User: The target is the outer membrane protein PagN from Morganellaceae.

Target sequence: MKKIILTLSIISLIPSIALANESKSGVYVSAKMGASIQQMKGQFYPTFYTLEIGGDEVTFEKKLKGDNHRTAVFGAGLTLGYDFYEKFNLPVRTELDFTSRAKADYNYSGYDENFFPGNTTVKNKIELNTLMLNAYYDFKNSTDFTPYLSAGLGYAYISQKTSNIFKINVNSLTIPLWSRSHATNNFAWSAGTGIKYSINQDFSFDLSYKYLDAGQAEVYHFDSIGTEFNSKTKVRTHDIMLSATYHF

Starting binder: GRRFIDPNGAEIIIKLVGYREDQEKNVYLVTKRVFLPNGAVPIFRFESMATEEENEYIIKTLIEAGLIRPLN

The predicted pose of the binder on its target:
């Protein structure tokens, strides 16, 4: 009889404790989506031209530089974080943030009439995925709206596909030269600001802006005579995200 | 290699030099040699990636545009 009573008490206590817990632990999860306005600048090396004099060859090489260009793509992410305010009265949050972004196009050309009148064109498709450790400082006030600043550091996984083509001015004929893909892992950092709207103790919405520097991606190609071609792309993004958060 | 001439008398040679298995395409070396009166010969090269059918289309288009003609 005593053993049965103890067992029933233990079993009944565990669910009751879980159901009666109304204080927030500080743990939160979020889902976010929005726009990633990617700012890219590329450099392509080499571009060749050769001069033959008396049976000897002299090769000249030249870099093709792309303009700084912005492209907006869709982004979405998931976060797991801790808000120190509930337990420790500190207006600080830390979070682990994974953000995936759609592929962005970054293309640039240089005029070249040495062979045929036309343009050497470098086409890039770039996909940026990030895993960031973020810190937030919340400017607490008496309203449901909490402005904040953020900083983050972590890793960027950049997938780059580069196609090099030659476009002839007459008839818009396109001659593909080569195509290669490569993935690069970089250190990344971010700084941002936003505003959190607290619906209730369980749920909040968030509108954020973050600037993120993802470093540089590279793609290499070697031709039949051993010439190295390198397509380098610096990747930075302005992320504007709307988030929904559940607080445990 | 197949030989062509441009309107200014430059020699153009298109030569199969390889195959890209990952893209299932041939690699053609395209060489342009310009014979200047002073004896200098500027040489321009690029490699194109094309199937045999695509390469024939490119050559046909270049001929129709007047950029090359067969020399054979």
């Amino acid at each position: 009889m005593k053993k049965i009573i103890l067992t029933l008490s233990i079993i009944s206590l565990i669910p009751s404790i879980a159901l009666a817990n109304e204080s927030k632990s500080g743990v939160y999860v979020s889902a976010k989506m929005g726009a990633s306005i990617q700012q890219m600048k590329g450099q392509f090396y080499p571009t060749f031209y050769t001069l033959e004099i008396g049976g000897d060859e002299v090769t000249f090489e030249k870099k093709l530089k792309g303009d700084n260009h912005r492209t907006a793509v869709f982004g979405a992410g998931l976060t797991l974080g801790y808000d120190f305010y509930e337990k420790f009265n500190l207006p600080v949050r830390t979070e682990l943030d994974f953000t995936s972004r759609a592929k962005a196009d970054y293309n640039y050309s240089g005029y070249d009439e040495n062979f045929f009148p036309g343009n050497t064109t470098v086409k890039n498709k770039i996909e940026l995925n990030t895993l960031m450790l973020n810190a937030y400082y919340d400017f607490k006030n008496s309203t449901d709206f909490t402005p904040y600043l953020s900083a983050g550091l972590g890793y960027a996984y950049i997938s780059q596909k580069t196609s090099n083509i030659f476009k002839i001015n007459v008839n818009s004929l396109t001659i593909p030269l080569w195509s290669r893909s490569h993935a690069t892992n970089n250190f990344a950092w971010s700084a941002g600001t936003g505003i959190k709207y607290s619906i209730n103790q369980d749920f909040s919405f968030d509108l954020s802006y973050k600037y993120l520097d993802a470093g540089q991606a590279e793609v290499y190609h070697f031709d039949s005579i051993g010439t190295e071609f390198n397509s380098k792309t610096k990747v930075r993004t302005h992320d504007i995200m709307l988030s929904a958060t559940y607080h445990f | 290699g197949r030989r062509f001439i441009d309107p200014n008398g430059a020699e153009i040679i298109i030569k199969l030099v390889g195959y890209r298995e990952d893209q299932e395409k041939n690699v053609y070396l395209v060489t342009k040699r310009v014979f200047l009166p002073n004896g200098a010969v500027p040489i321009f090269r690029f490699e194109s990636m094309a199937t045999e059918e695509e390469n024939e289309y490119i050559i046909k288009t270049l001929i129709e545009a007047g950029l090359i003609r067969p020399l054979n």

Expert: All structures and binding changes here are computed predictions for each variant, not measurements.

User: What consequence does K32→I in the binder have for predicted binding?

Expert: K32, on the binder's third strand, hydrogen-bonds to the backbone of target N114 and F115 and rests against F115. Predicted binding becomes weaker, and no reliable pose emerges. Isoleucine has no side-chain amine, so losing those hydrogen bonds is the likely cause.

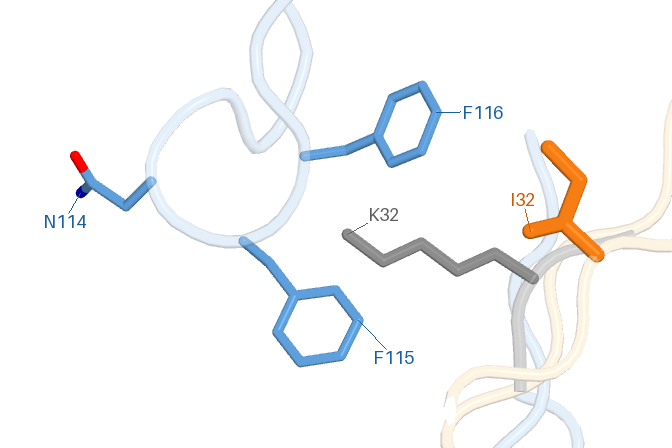
K32→I near target N114, F115 and F116, with the old side chain gray, the new one orange and target residues blue. Throughout, dashed lines are the polar contacts of just the one model drawn; the text follows the consensus of the predictions, so the two can differ.

User: What happens to modelled affinity when E47→I is introduced?

Expert: E47, on the binder's fourth strand, lies against target D223 and S224, hydrogen-bonding to both the backbone and side chain of S224. Modelled affinity falls, and the binder's placement is uncertain. Isoleucine removes a like charge beside D223, but the hydrogen bonds apparently matter more.

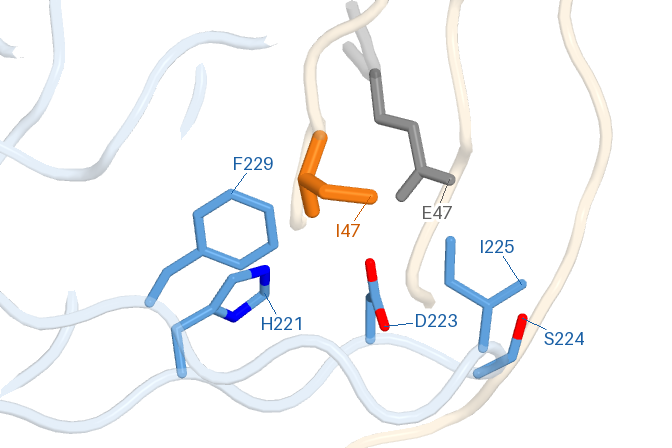
E47→I near target D223, S224 and I225.

User: Describe the change in predicted affinity from V17→A + L62→V.

Expert: Binder V17, on the second strand, touches target S224, while L62, on the binder's helix, meets target F116 and L173. Predicted affinity holds about steady, so the parent sequence stays. A17 only grazes S224, V62 keeps just F116, and binder Q23 loses its hydrogen bond to target S179. The contacts don't explain why these losses cost so little.

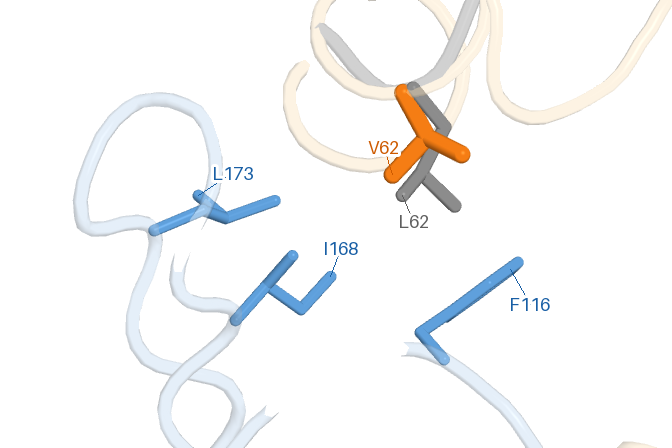
L62→V near target F116, I168 and L173.

User: Quick check on F46→I + E47→W: predicted gain, loss, or wash?

Expert: Binder F46, on the fourth strand, sits against target F115, I175 and L177, and its neighbor E47 bonds to target S224. It is a predicted loss, with no dependable pose. Losing the carboxylate may contribute, but this design cannot separate the two substitutions.

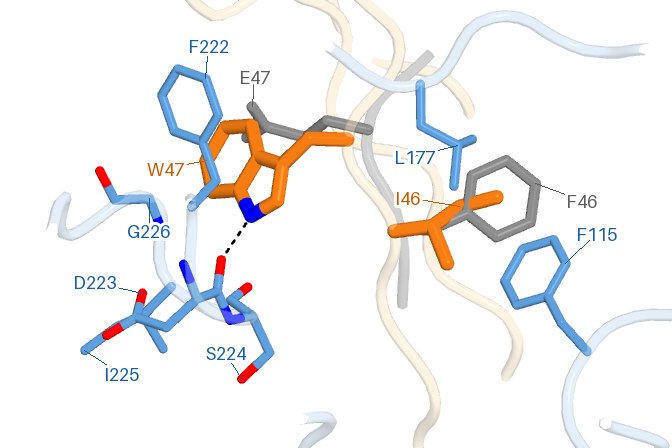
F46→I + E47→W near target F115, L177, D223 and S224.

User: Is E47→R good or bad news for predicted binding?

Expert: Binder E47 holds target S224 while sitting near the negative D223. Bad news: predicted binding suffers, and the pose is unresolved. Arginine could in principle pair with D223, but it cannot accept hydrogen bonds as glutamate does, which this site seems to need.

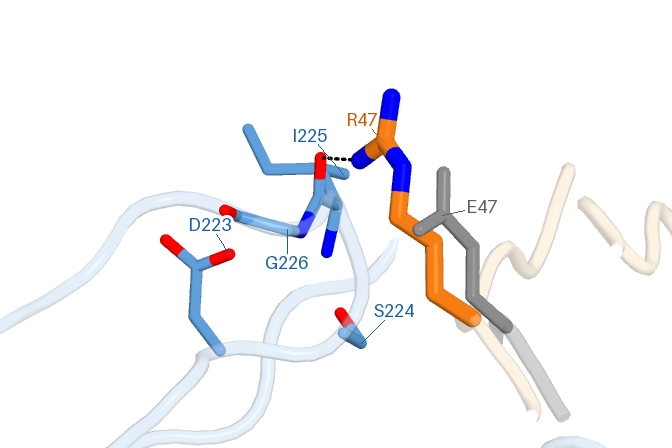
E47→R near target D223, S224 and I225.

User: What consequence does K32→Y have for modelled binding?

Expert: Binder K32 reaches the target's loop backbone at N114 and F115. Modelled binding becomes weaker, with no trustworthy placement. Tyrosine can donate a hydrogen bond, but its rigid ring probably cannot put the donor where flexible lysine does.

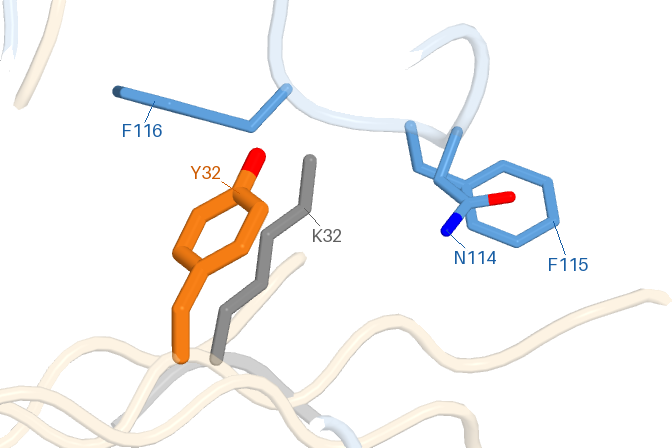
K32→Y near target N114, F115 and F116.

User: What happens to predicted affinity with E47→W alone?

Expert: Binder E47 fits against target D223 and S224, bonding to the latter. Predicted affinity falls sharply, and the complex has no convincing pose. A bulky indole is presumably a poor match for a polar site that accommodates a carboxylate.

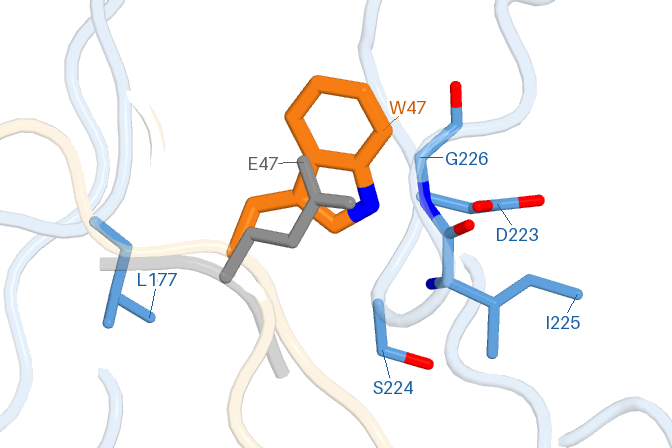
E47→W near target L177, D223 and S224.

User: Describe the change in computed affinity from E47→V.

Expert: Binder E47 supplies hydrogen bonds to target S224. Computed affinity falls, again without a reliable pose. Valine suits a strand and adds no bulk, which suggests that the missing polar group is itself a problem.

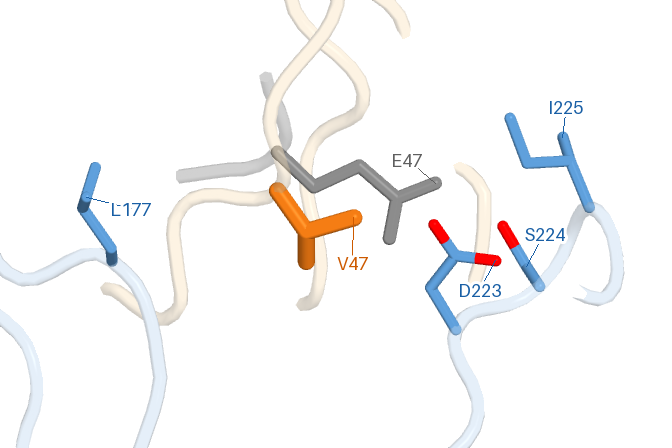
E47→V near target D223, S224 and I225.

User: Is F46→M a predicted gain, loss, or wash?

Expert: Binder F46 contacts the hydrophobic target residues F115, I175 and L177. It is a predicted gain, and this design becomes the parent sequence. M46 retains only F115, and binder A65 loses contact with target V170. Flexible methionine may settle more easily than a rigid ring, but the contacts alone don't explain the improvement.

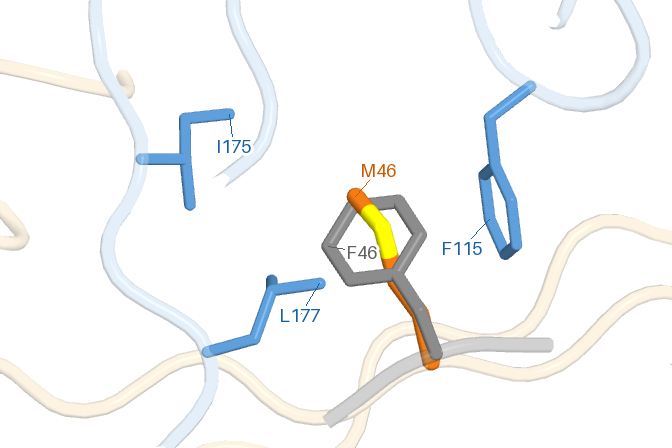
F46→M near target F115, I175 and L177.

User: Is T61→L good or bad news for modelled binding?

Expert: T61, on the binder's helix, leans on target L173. Bad news: modelled binding suffers. L61 still touches L173, so the contacts offer no clear cause. The position may prefer something smaller or more polar, despite its hydrophobic neighbor.

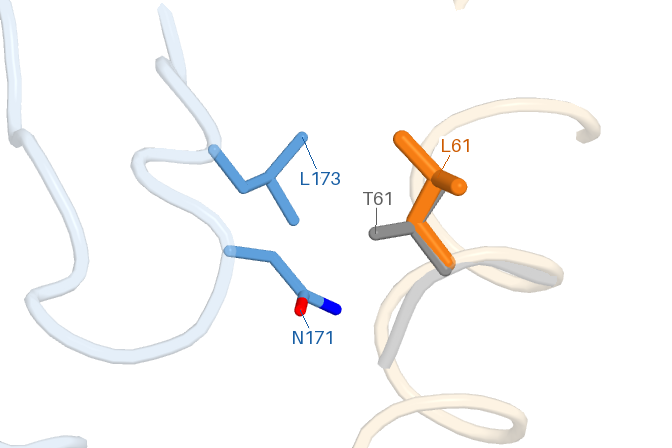
T61→L near target N171 and L173.

User: What consequence does E47→D have for predicted binding?

Expert: Binder E47 touches target D223 and hydrogen-bonds to S224. Predicted binding is essentially unchanged, and the parent sequence keeps E47. D47 preserves the same interactions, while binder L29 gains contact with target I225. The carboxylate therefore seems more important than the exact length of the side chain.

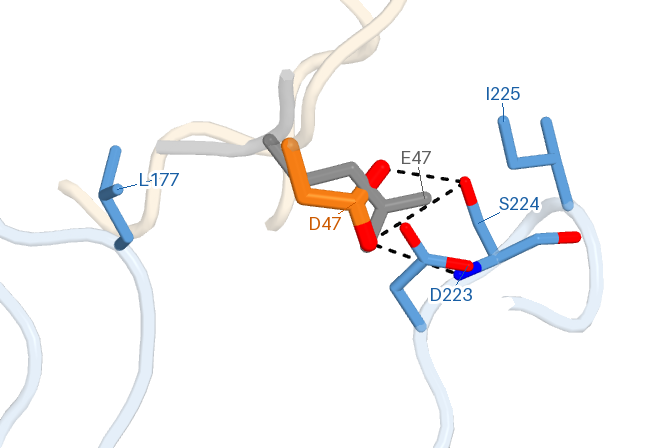
E47→D near target D223, S224 and I225.

User: What happens to expected affinity when Q23→I is introduced?

Expert: Q23, in a binder loop, touches target S179 and hydrogen-bonds to its backbone. Expected affinity falls. I23 makes no lasting contact, although binder M49 picks up target L177. The lost bond may contribute, but it also disappears with V17→A + L62→V at no clear cost, so it is probably not the whole explanation.

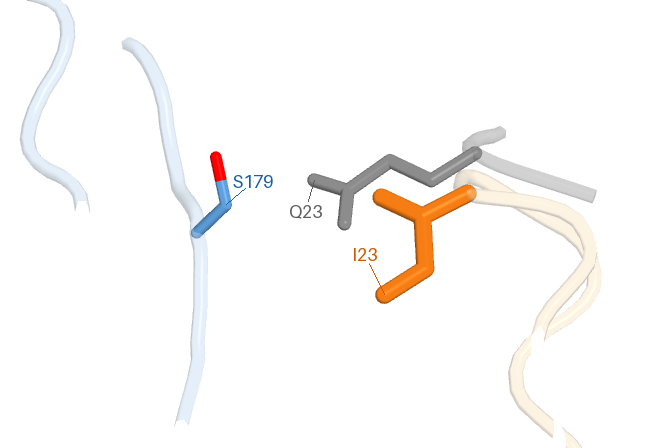
Q23→I near target S179.

User: Describe the change in predicted affinity from R45→M + E47→F.

Expert: Binder R45, on the fourth strand, forms a salt bridge with target E57 and touches I225, while binder E47 bonds to target S224. Predicted affinity falls steeply, leaving no credible pose. Neither new side chain can reproduce those polar interactions. The result fits the other designs lacking an acid at 47, though each substitution's share is unknown.

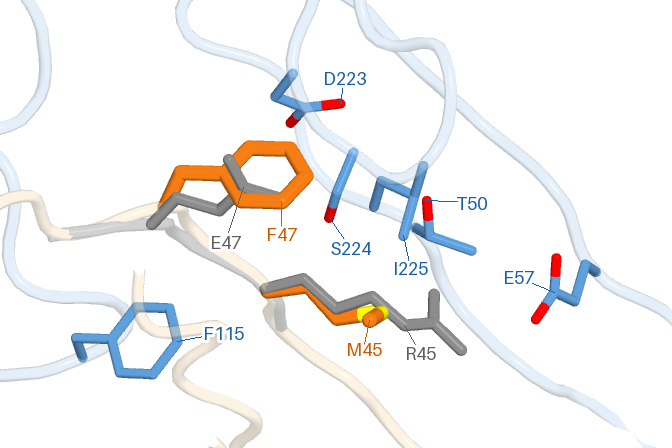
R45→M + E47→F, laid onto the earlier design's pose, near target E57, D223, S224 and I225.

User: Quick check on R45→K + T61→S: predicted gain, loss, or wash?

Expert: Binder R45 pairs with target E57 and meets I225, and binder T61 rests on target L173. It is a predicted gain, and both substitutions join the parent sequence. K45 loses the salt bridge and only brushes target F48, F115 and I225. S61 keeps L173 and makes a backbone hydrogen bond to target N171, while binder Y57 also reaches L173. A smaller residue may let the helix sit closer, but neither substitution can be credited alone.

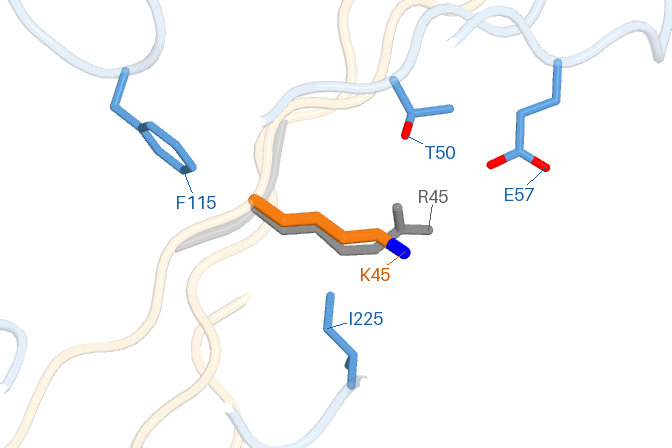
R45→K near target E57, F115 and I225.

User: Is V30→E + I58→W good or bad news for predicted binding?

Expert: Binder V30, on the third strand, touches target F115, and I58, on the binder's helix, touches target I175. Bad news: predicted binding suffers. E30 still meets F115, W58 spans target L173 and I175, and binder M49 gains target S179. A charge against an aromatic ring, or crowding by tryptophan, could outweigh the added contacts.

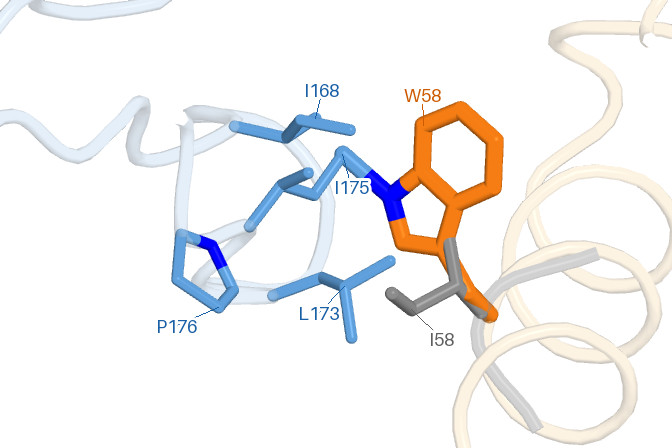
I58→W near target I168, L173 and I175.

User: What consequence does K32→T have for computed binding?

Expert: Binder K32 lies along target F115 and bonds to the backbone there and at N114. Computed binding becomes much weaker, with no settled pose. Threonine is polar but probably too short. Together with isoleucine and tyrosine, it suggests that this site needs both lysine's flexible reach and its amine.

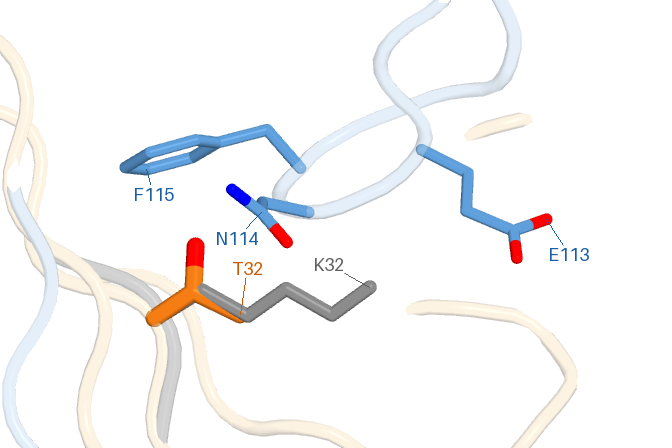
K32→T, laid onto the earlier design's pose, near target E113, N114 and F115.

User: What happens to modelled affinity with V17→A alone?

Expert: In the current parent sequence, binder V17 only skims target S224. Modelled affinity holds about steady, and V17 is kept. Alanine makes the same glancing contact, so this position seems to contribute little.

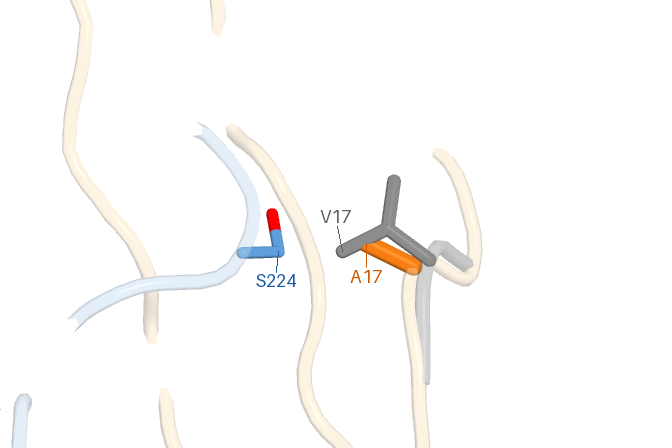
V17→A near target S224.

User: Describe the change in predicted affinity from M49→E.

Expert: Binder M49, on the fourth strand, pairs backbone to backbone with target P176 and rests on W178. Predicted affinity rises, and the substitution is carried forward. E49 keeps those contacts, adds packing and a backbone hydrogen bond with target L177, and forms a salt bridge with target R180, which binder D22 gives up. Placing the acid on the strand probably helps secure the pairing between the two proteins.

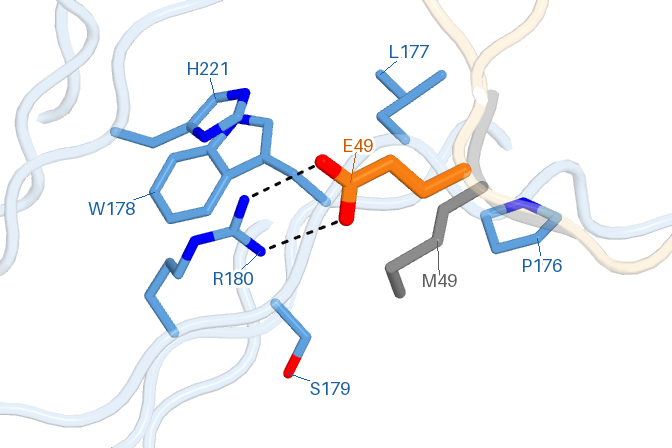
M49→E near target P176, L177, W178 and R180.

User: Which design is best overall?

Expert: The one carrying R45→K + F46→M + M49→E + T61→S. Its predicted binding is far better than the starting binder's, and its interface is confidently modelled.

Final binder: GRRFIDPNGAEIIIKLVGYREDQEKNVYLVTKRVFLPNGAVPIFKMESEATEEENEYIIKSLIEAGLIRPLN

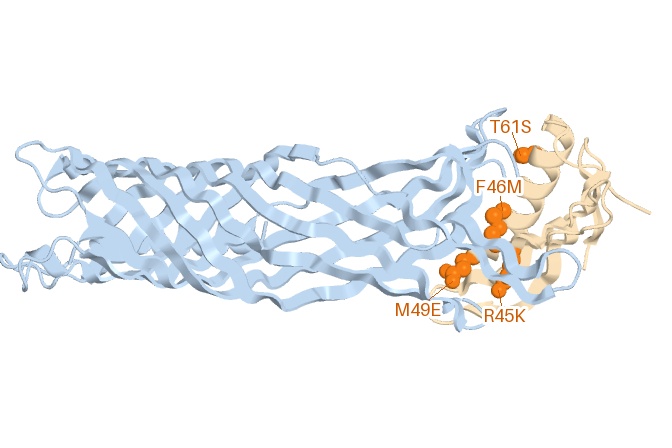
The whole final complex, with the target pale blue, the binder pale orange and side chains that differ from the start as orange spheres.

User: What does this target want from a binder?

Expert: The predictions favor two polar anchors on the binder: lysine at 32 for the backbone of target N114 and F115, and glutamate or aspartate at 47 for target S224, despite the nearby D223. They also favor glutamate at 49, which reaches target R180 while its backbone pairs with P176 and L177. Binder I43 adds backbone pairing with target E52, and binder Q23 bonds to target S179.

Hydrophobic contacts carry much of the remaining modelled interface. Binder V30, F44 and M46 cover target F115, with methionine preferred over phenylalanine at 46. Binder I12, L62, L67 and I68 surround target F116, and binder Y57, I58, S61 and L62 meet target L173. Serine at 61 and lysine at 45 are supported only as a pair, while position 17 tolerates alanine.

The predictions disfavor replacing K32, removing the acid at 47, placing isoleucine at 23 or leucine at 61, and combining glutamate at 30 with tryptophan at 58.